# A nanobody against an AraC effector-binding domain

A methionine on one of the target's helices was the hub of this site, surrounded by side chains from the starting nanobody's binding loops (CDRs) and framework. The target was an AraC effector-binding domain-containing protein from Gammaproteobacteria. All structures and binding effects here were computed, and none was measured.

Target sequence: MEVVEVKGFEIQGLILRTRNEIEMNPETANIPKHVEYVDSNLVIDYQSGARAYSVYCNYESDVNGYFDVLMGSNEVSSSNIELSSVSVVSGSYLKFESEGEFPTAVIAAWQSVWSYFGSPNCAHERAYTTDFEQYDSATKVSVYIALK

Starting binder: EVQLLESGGGEVQPGGSLRLSCAASGFTFKDYLMSWYRQAPGKQREWVSTIPPEGQTFYAESVKGRFTISRDNAKNTLYLQMSSLRAEDTAVYYCAAAQYAGPSGFYYYGVDNAYWGQGTLVTVKP

Predicted structure:
């Protein structure tokens, strides 16, 4: 993991507002359905240099409150439906990289996030501005956590 | 070798109480999202309750106020305290463990619990 400075940028995609209580109940969970919805409605031209992103934003409080998740790209090739846009906030981020088969690599990156911020030795505090997953390749993902 | 071993099942009268336990080994228990599921005869398996590493608790509507999930990370053990039991609670109860992902504590691509126990039977007499 490393601290990096991120210059703000825009992501277009499809947005969902949810919370842990909704997502922890398999009968009401919306995030897995949202992934399928995005996959069915967005085309991303990876050969042009565009990347897939998931952006977590508009936090009501922390991980236990409502938040938005937007799934999309910095450059969408085509879409069957109208897209939303969110801005990743400029600032300091803690970057967690993981490589391997998805979703295992994505899960491993988030486990590193949770393990670090839950540690008594944690030197950083989360800002809860914007956090994001950047899909660097078919086998590599970077999770960026906003720092105060 | 990963093991999840449920215990504490048995027969009980309506309105009674039982405490289920799930002893875990072979993985880093404190880092996993732990859940209880149940399956009644002739029905699909259904979610009962979840407790992520952070300790916030989540319940199916049918058990809210009657069941309490908890975990002891020092003993690698998951618990389900069941009270005010009803005939509809009769089922095999399963302990499950999932890797943890995302800011919600819910894993992003779903859904597949990585590990399952063999179950413990709870029978609430009519």
């Amino acid at each position: 993991m490393e601290v990096v400075e991120v210059k703000g940028f825009e992501i277009q995609g499809l947005i969902l507002r949810t919370r842990n209580e909704i997502e922890m109940n398999p009968e009401t969970a919306n995030i897995p359905k949202h992934v399928e919805y995005v996959d069915s409605n967005l085309v991303i031209d990876y050969q042009s240099g565009a990347r897939a992103y998931s952006v977590y934003c508009n936090y009501e409080s922390d991980v236990n409150g409502y938040f938005d998740v937007l799934m999309g790209s910095n450059e969408v090739s085509s879409s069957n439906i109208e897209l939303s846009s969110v801005s990743v906030v400029s600032g300091s981020y803690l970057k967690f990289e993981s490589e391997g088969e998805f979703p295992t690599a994505v899960i491993a990156a988030w486990q590193s996030v949770w393990s670090y911020f839950g540690s008594p030795n944690c030197a950083h505090e989360r800002a809860y501005t914007t956090d994001f997953e950047q899909y660097d390749s078919a086998t590599k993902v970077s999770v960026y956590i906003a720092l105060k | 070798e990963v093991q999840l071993l449920e215990s504490g099942g048995g027969e009980v009268q309506p309105g009674g109480s039982l405490r289920l336990s799930c002893a875990a080994s072979g993985f880093t228990f404190k880092d996993y999202l732990m859940s209880w599921y149940r399956q009644a005869p002739g029905k699909q398996r259904e979610w009962v309750s979840t407790i992520p590493p952070e300790g916030q608790t989540f319940y199916a509507e049918s058990v809210k106020g009657r069941f309490t999930i908890s975990r002891d990370n020092a003993k690698n053990t998951l618990y389900l305290q069941m009270s005010s039991l009803r005939a509809e609670d009769t089922a095999v109860y399963y302990c499950a463990a999932a890797q943890y992902a995302g800011p919600s504590g819910f894993y992003y691509y779903g859904v597949d619990n990585a590990y399952w126990g063999q179950g413990t039977l709870v029978t609430v007499k009519p």

Numbering is sequential along each chain and follows no antibody scheme. Every change was to the binder, and each variant was compared with the best design so far.

## The CDR3 tyrosines

Y108->M/Y109->V replaced Y108, which touched target V35 and M71 and hydrogen-bonded to S54, and Y109, which lay against target P103 and V106. The predicted association seemed to hold, and the pair was not kept. The pose shifted and neither new residue made steady contact, suggesting that these rings were dispensable at this stage.

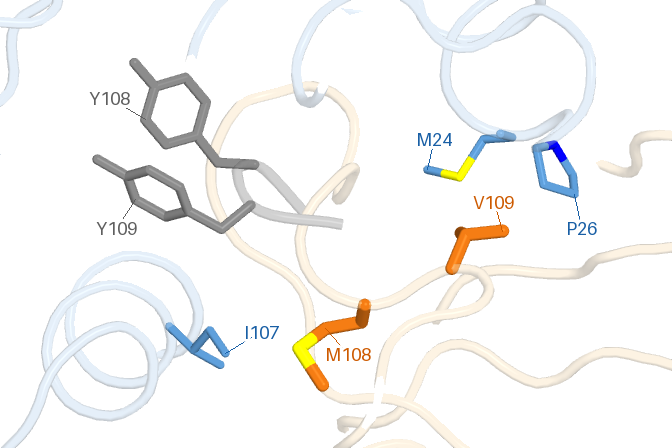
Y108->M/Y109->V near target M24, P26 and I107, with the old binder laid onto the new pose, old side chains gray, new ones orange and target residues blue. Throughout, dashed lines are the polar contacts of just the one model drawn; a bond that most other predictions lack is treated as absent in the text.

## CDR2, CDR1 and the CDR3 flank

F58->Y altered a CDR2 ring resting on target N20, E21 and M24. With it in place, predicted binding rose, and the change was kept. Tyrosine preserved that packing and added a hydrogen bond to target N20, a plausible source of the gain, although the pose also moved.

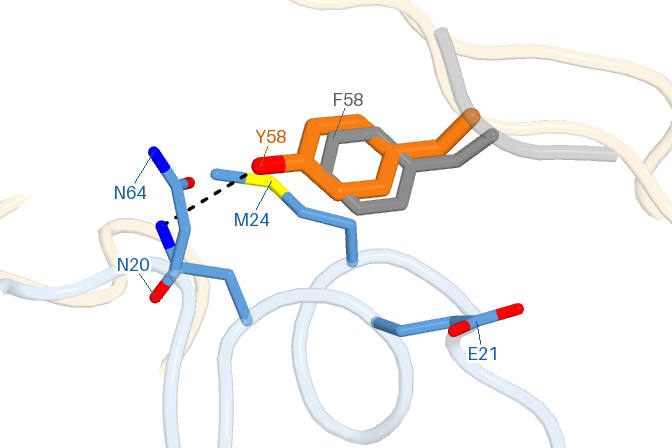
F58->Y beside target N20, E21, M24 and N64.

D31->L/V111->E changed a CDR1 aspartate that grazed target Q111 and a CDR3 valine with no steady partner. The modelled binder appeared to bind more tightly, and both were carried forward. L31 only brushed target Q111 and S115, and E111 made no lasting contact, so the contacts did not explain the gain.

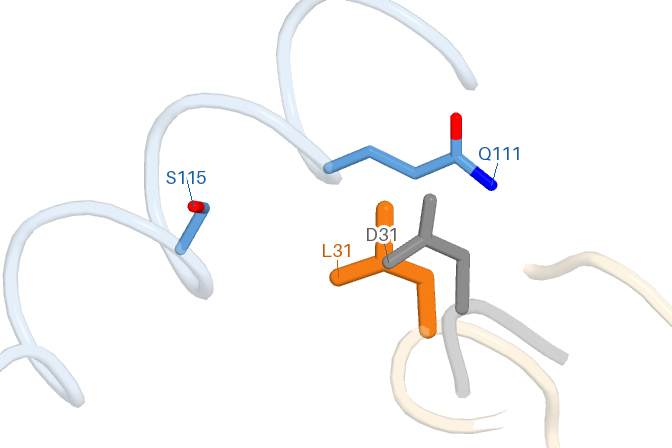
D31->L beside target Q111 and S115.

## CDR3 between target W114 and F67

Y100->A removed a CDR3 ring that leaned on target W114. The computed association seemed unchanged, and the variant was set aside. Alanine scarcely reached the target, but binder P53 settled against target W114, perhaps compensating.

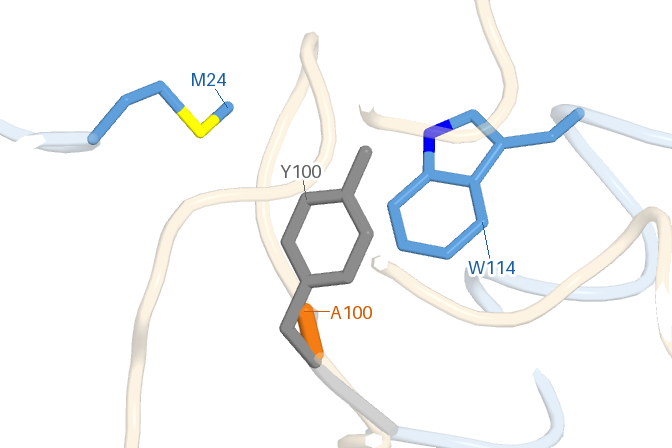
Y100->A near target M24 and W114.

Y100->A/S104->F/G110->N removed that ring again, along with CDR3's S104, hydrogen-bonded to target N20, and G110, which had no steady contact. Predicted binding rose sharply, and all three were kept. In a shifted pose, F104 nestled among target N20, Y59, D62, V63 and F67, while N110 skimmed target P32 and E36. Filling that partly hydrophobic pocket was a likely reason, though F104 was never tested apart from the other changes.

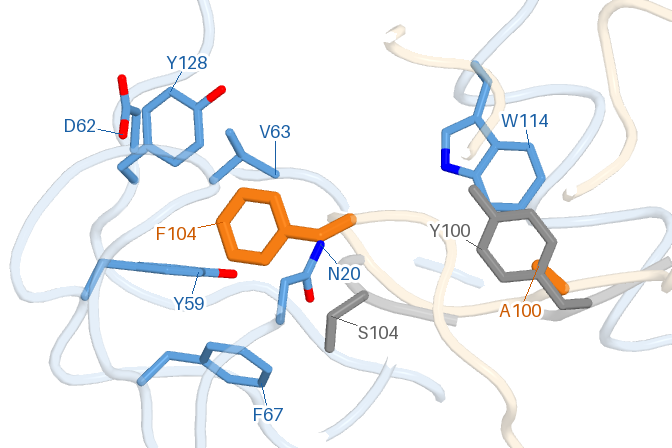
S104->F/Y100->A with target N20, Y59, V63, F67 and W114.

L33->N/F106->Y/Y107->I changed CDR1's L33, which grazed target M24, and two CDR3 rings: F106, against target E23, M24, I31, Y56 and F67, and Y107, against target M24 and P26. The binder appeared to bind less tightly in the prediction. Y106 gained a hydrogen bond to target Y56 but left M24, and I107 had no steady partner. Thinner packing around the methionine may have outweighed the new bond.

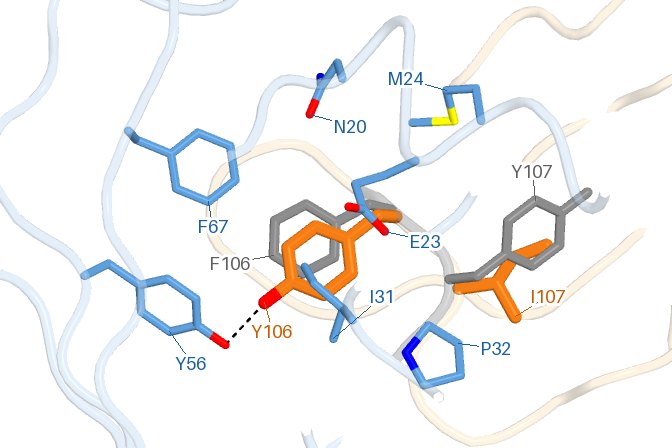
F106->Y/Y107->I among target E23, M24, I31, Y56 and F67.

## The CDR3 tip at target Y56 and W110

P103->F replaced the binder proline seated on target Y56 and W110. The predicted association deteriorated greatly. The pose moved, F103 merely brushed target E133, and binder G102 lost its backbone hydrogen bond to target W114. Proline's compact, rigid ring probably held the loop in a shape that fitted.

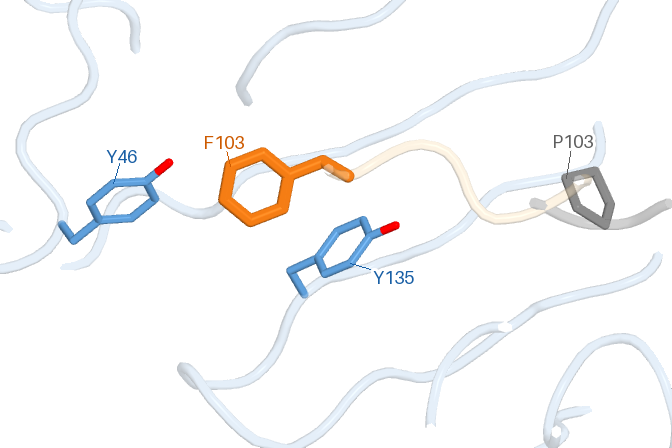
P103->F near target Y46 and Y135, with the old binder laid onto the new pose.

T50->V/A100->L/F104->E altered CDR2's T50, which touched target M24 and hydrogen-bonded to its backbone, A100, lightly against target I107 and W114, and F104 in its pocket. Computed binding fell steeply. The pose shifted, V50 lacked the hydrogen bond, L100 added no packing, and E104 retained only target V63. A carboxylate probably suited the aromatic pocket poorly, though its effect was not isolated.

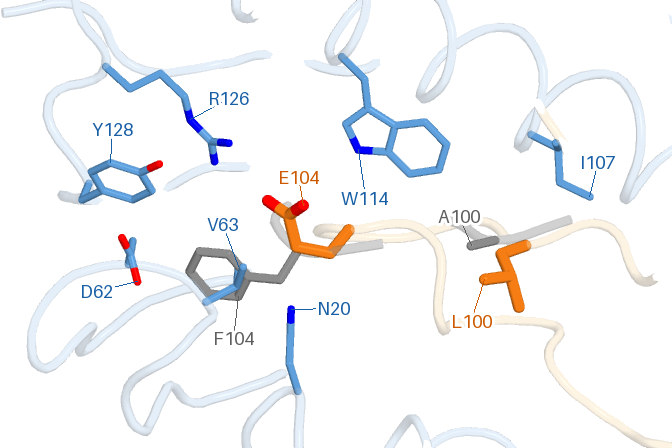
F104->E/A100->L with target N20, D62, V63, I107 and W114.

L31->S/Q56->H/P103->L changed L31, on target Q111, CDR2's Q56, on target V63, and the proline on target Y56 and W110. The modelled binder appeared to bind far less tightly. The backbone of S31 bonded to target Q111, H56 grazed target N64, and L103 kept the proline's partners and added V63. Yet binder A101 and G102 lost their hold on the target tryptophans, again suggesting a distorted tip.

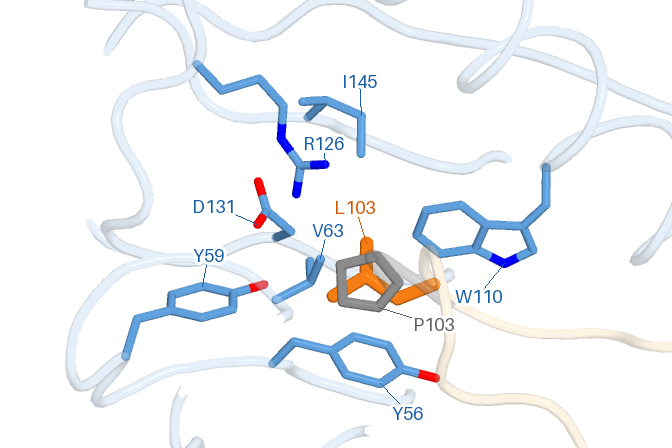
P103->L among target Y56, Y59, V63 and W110.

P103->I/Y109->K replaced the same proline and the tyrosine lying on target P103 and V106. The predicted association seemed much weaker. I103 reached further, adding target Y59, V63 and F67, but K109 found no steady partner and binder A101 again left target W110. Extra hydrophobic contact apparently could not make up for the losses.

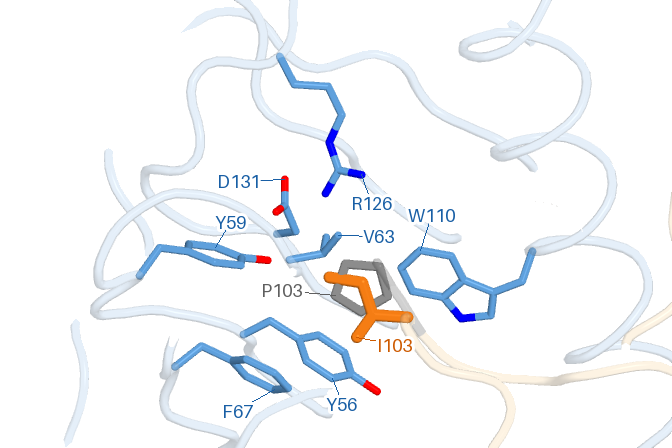
P103->I among target Y56, Y59, V63, F67 and W110.

## The CDR3 glycine and the rings near target I31

G102->R/F106->I changed the glycine bonded to target W114 and the ring spanning target E23, M24, I31, Y56 and F67. Predicted binding dropped sharply. In a shifted pose, R102 touched target I31 and M71 and formed a salt bridge with E133, while I106 only grazed target M24. Either crowding at the glycine or loss of the ring could have displaced the loop.

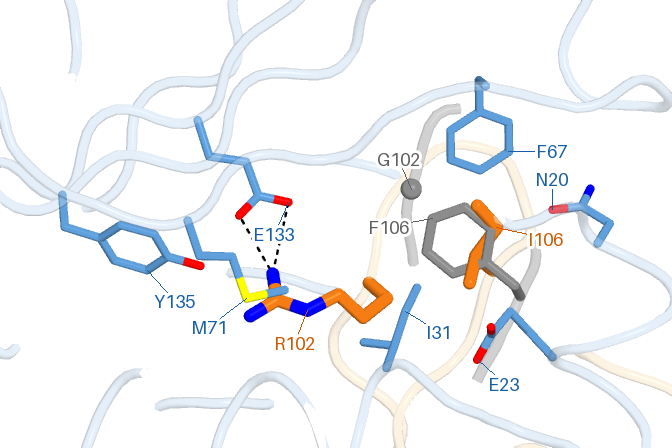
F106->I/G102->R with target I31, F67, M71 and E133.

Y108->L removed a ring that touched target I31 and M71 and hydrogen-bonded to S54 and E133. The modelled binder appeared to bind about as tightly, and Y108 stayed. Leucine only skimmed target I31, P32, V35 and V106, so the tyrosine's bonds probably added little net benefit.

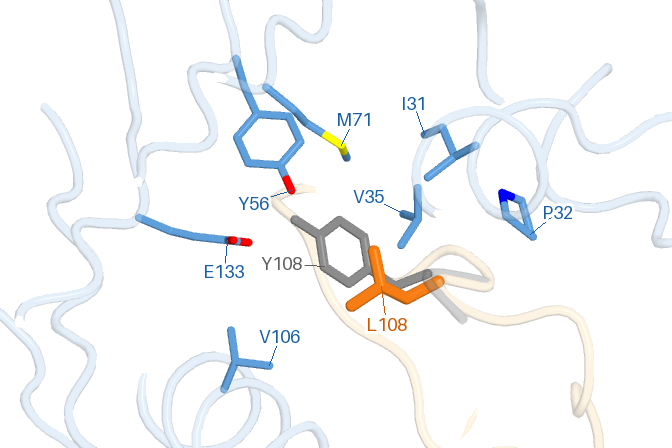
Y108->L near target I31, P32, V35, V106 and E133.

F106->D/E111->P replaced the ring on the target's I31, Y56 and F67 patch and a glutamate by then resting on target P26 and P32. The computed association seemed to deteriorate. D106 kept only target E23, and P111 brushed target P26. Trading hydrophobic packing for an acid beside another acid was a plausible cost, though the proline may have contributed.

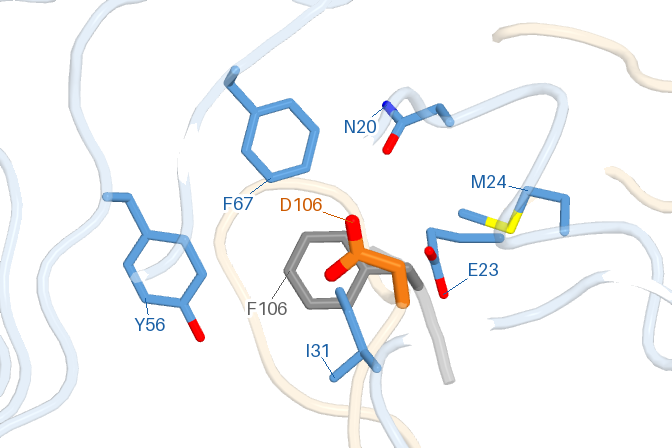
F106->D among target E23, M24, I31, Y56 and F67.

G102->K/F104->Y altered the glycine bonded to target W114 and the ring enclosed by target N20, Y59, D62, V63 and F67. Predicted binding fell a long way. No reliable pose emerged, so contacts offered no explanation, though lysine may not have fitted in place of glycine.

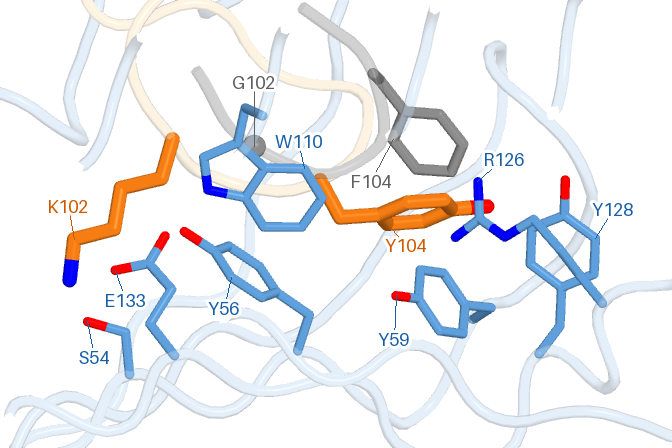
F104->Y/G102->K laid onto the earlier design's pose, near target Y56, Y59, W110 and E133.

Q99->F/G102->E/Y108->V changed that glycine again, with Q99, on target I107, and Y108, bonded to target S54 and E133. The binder was predicted to bind far less tightly. Its placement was too uncertain to interpret, but suspicion again fell on losing the glycine.

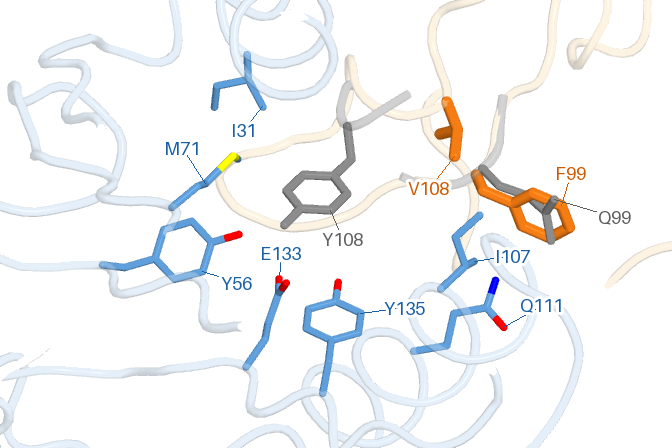
Y108->V/Q99->F laid onto the earlier design's pose, near target I31, M71, I107 and E133.

## The edges at target V63 and P26

Q56->G/Y107->L removed a CDR2 side chain touching target V63 and a CDR3 ring on target M24 and P26. The predicted association seemed to improve, and both changes were kept. G56 only grazed target V63, and L107 target I31 and P32. Elsewhere, binder E54 met target W114, binder Y58 bonded to target N64, and binder Y108 reached target V106. The smaller residues may have let their neighbors settle, although other contacts were lost.

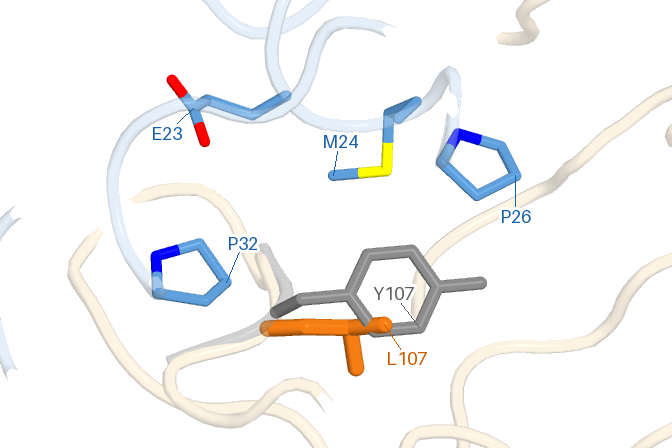
Y107->L near target E23, M24, P26 and P32.

## Around target W114 and E133

G102->Y/Y108->H/Y109->D replaced the glycine bonded to target W114, Y108, now bonded to target Y56 and E133, and Y109, on target V35 and P103. Computed binding fell heavily. The pose shifted, Y102 made only glancing contacts, and neither H108 nor D109 held the target steadily. Bulk at binder position 102 was again a likely, unisolated cause.

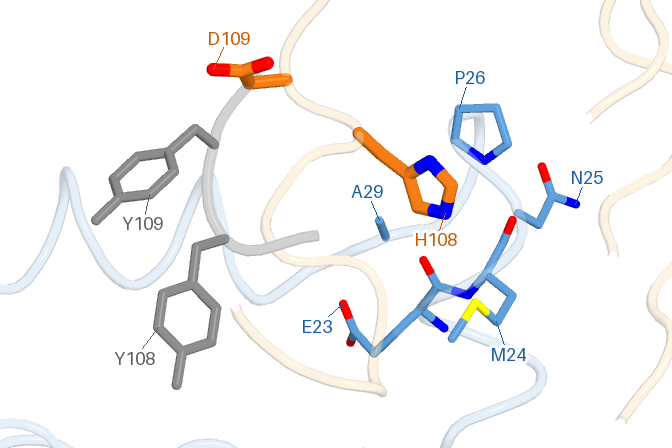
Y108->H/Y109->D near target E23, M24, N25 and P26, with the old binder laid onto the new pose.

Y32->L/G105->D changed a CDR1 tyrosine that brushed target Q111 and a CDR3 glycine that grazed target M24 and W114. The modelled binder appeared to bind much less tightly. L32 had no steady contact, and although D105 touched and hydrogen-bonded to target W114, binder P53 left that ring and binder Y108 lost its hydrogen bonds. The aspartate may have crowded the interface, or Y32 may have supported the loops.

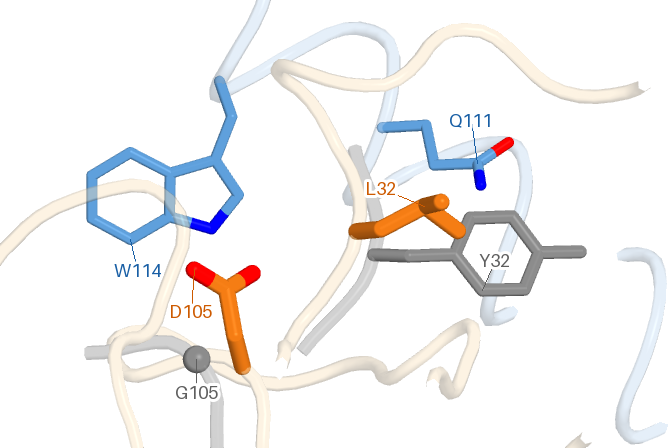
G105->D/Y32->L beside target Q111 and W114.

## The whole interface

The best design overall carried D31->L/Q56->G/F58->Y/Y100->A/S104->F/Y107->L/G110->N/V111->E. It was predicted to bind far better than the start, with a confidently modelled interface.

Final binder: EVQLLESGGGEVQPGGSLRLSCAASGFTFKLYLMSWYRQAPGKQREWVSTIPPEGGTYYAESVKGRFTISRDNAKNTLYLQMSSLRAEDTAVYYCAAAQAAGPFGFLYYNEDNAYWGQGTLVTVKP

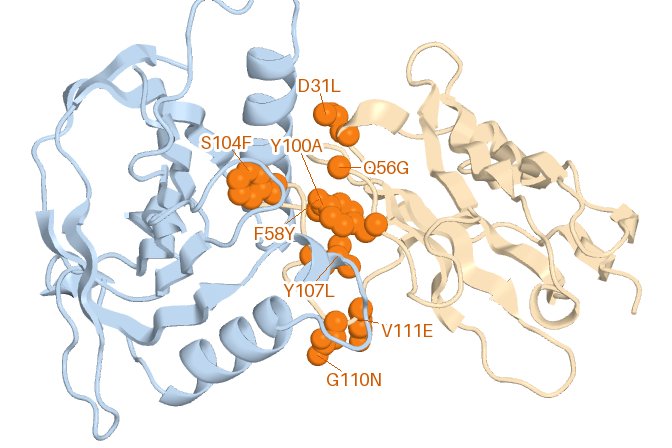
The final complex, with the target pale blue, the binder pale orange and side chains that differ from the start as orange spheres.

The predictions favored a binder that surrounded target M24 with L33, W47, T50, P52 and Y58, the last offering a hydroxyl to target N20 and N64. In CDR3 they favored glycine at 102, bonded through its backbone to target W114, and proline at 103, against target Y56 and W110. They also favored phenylalanine at 104, for the pocket at target Y59, V63 and F67, and at 106, for target I31, Y56 and F67. Of these preferences, only binder Y58 and P103 were isolated by single changes.

Binder positions 100, 107 and 108 tolerated smaller side chains. The predictions argued against variants that replaced binder G102 or P103 or put an acid at 104, 105 or 106, even when the new residue gained contacts of its own.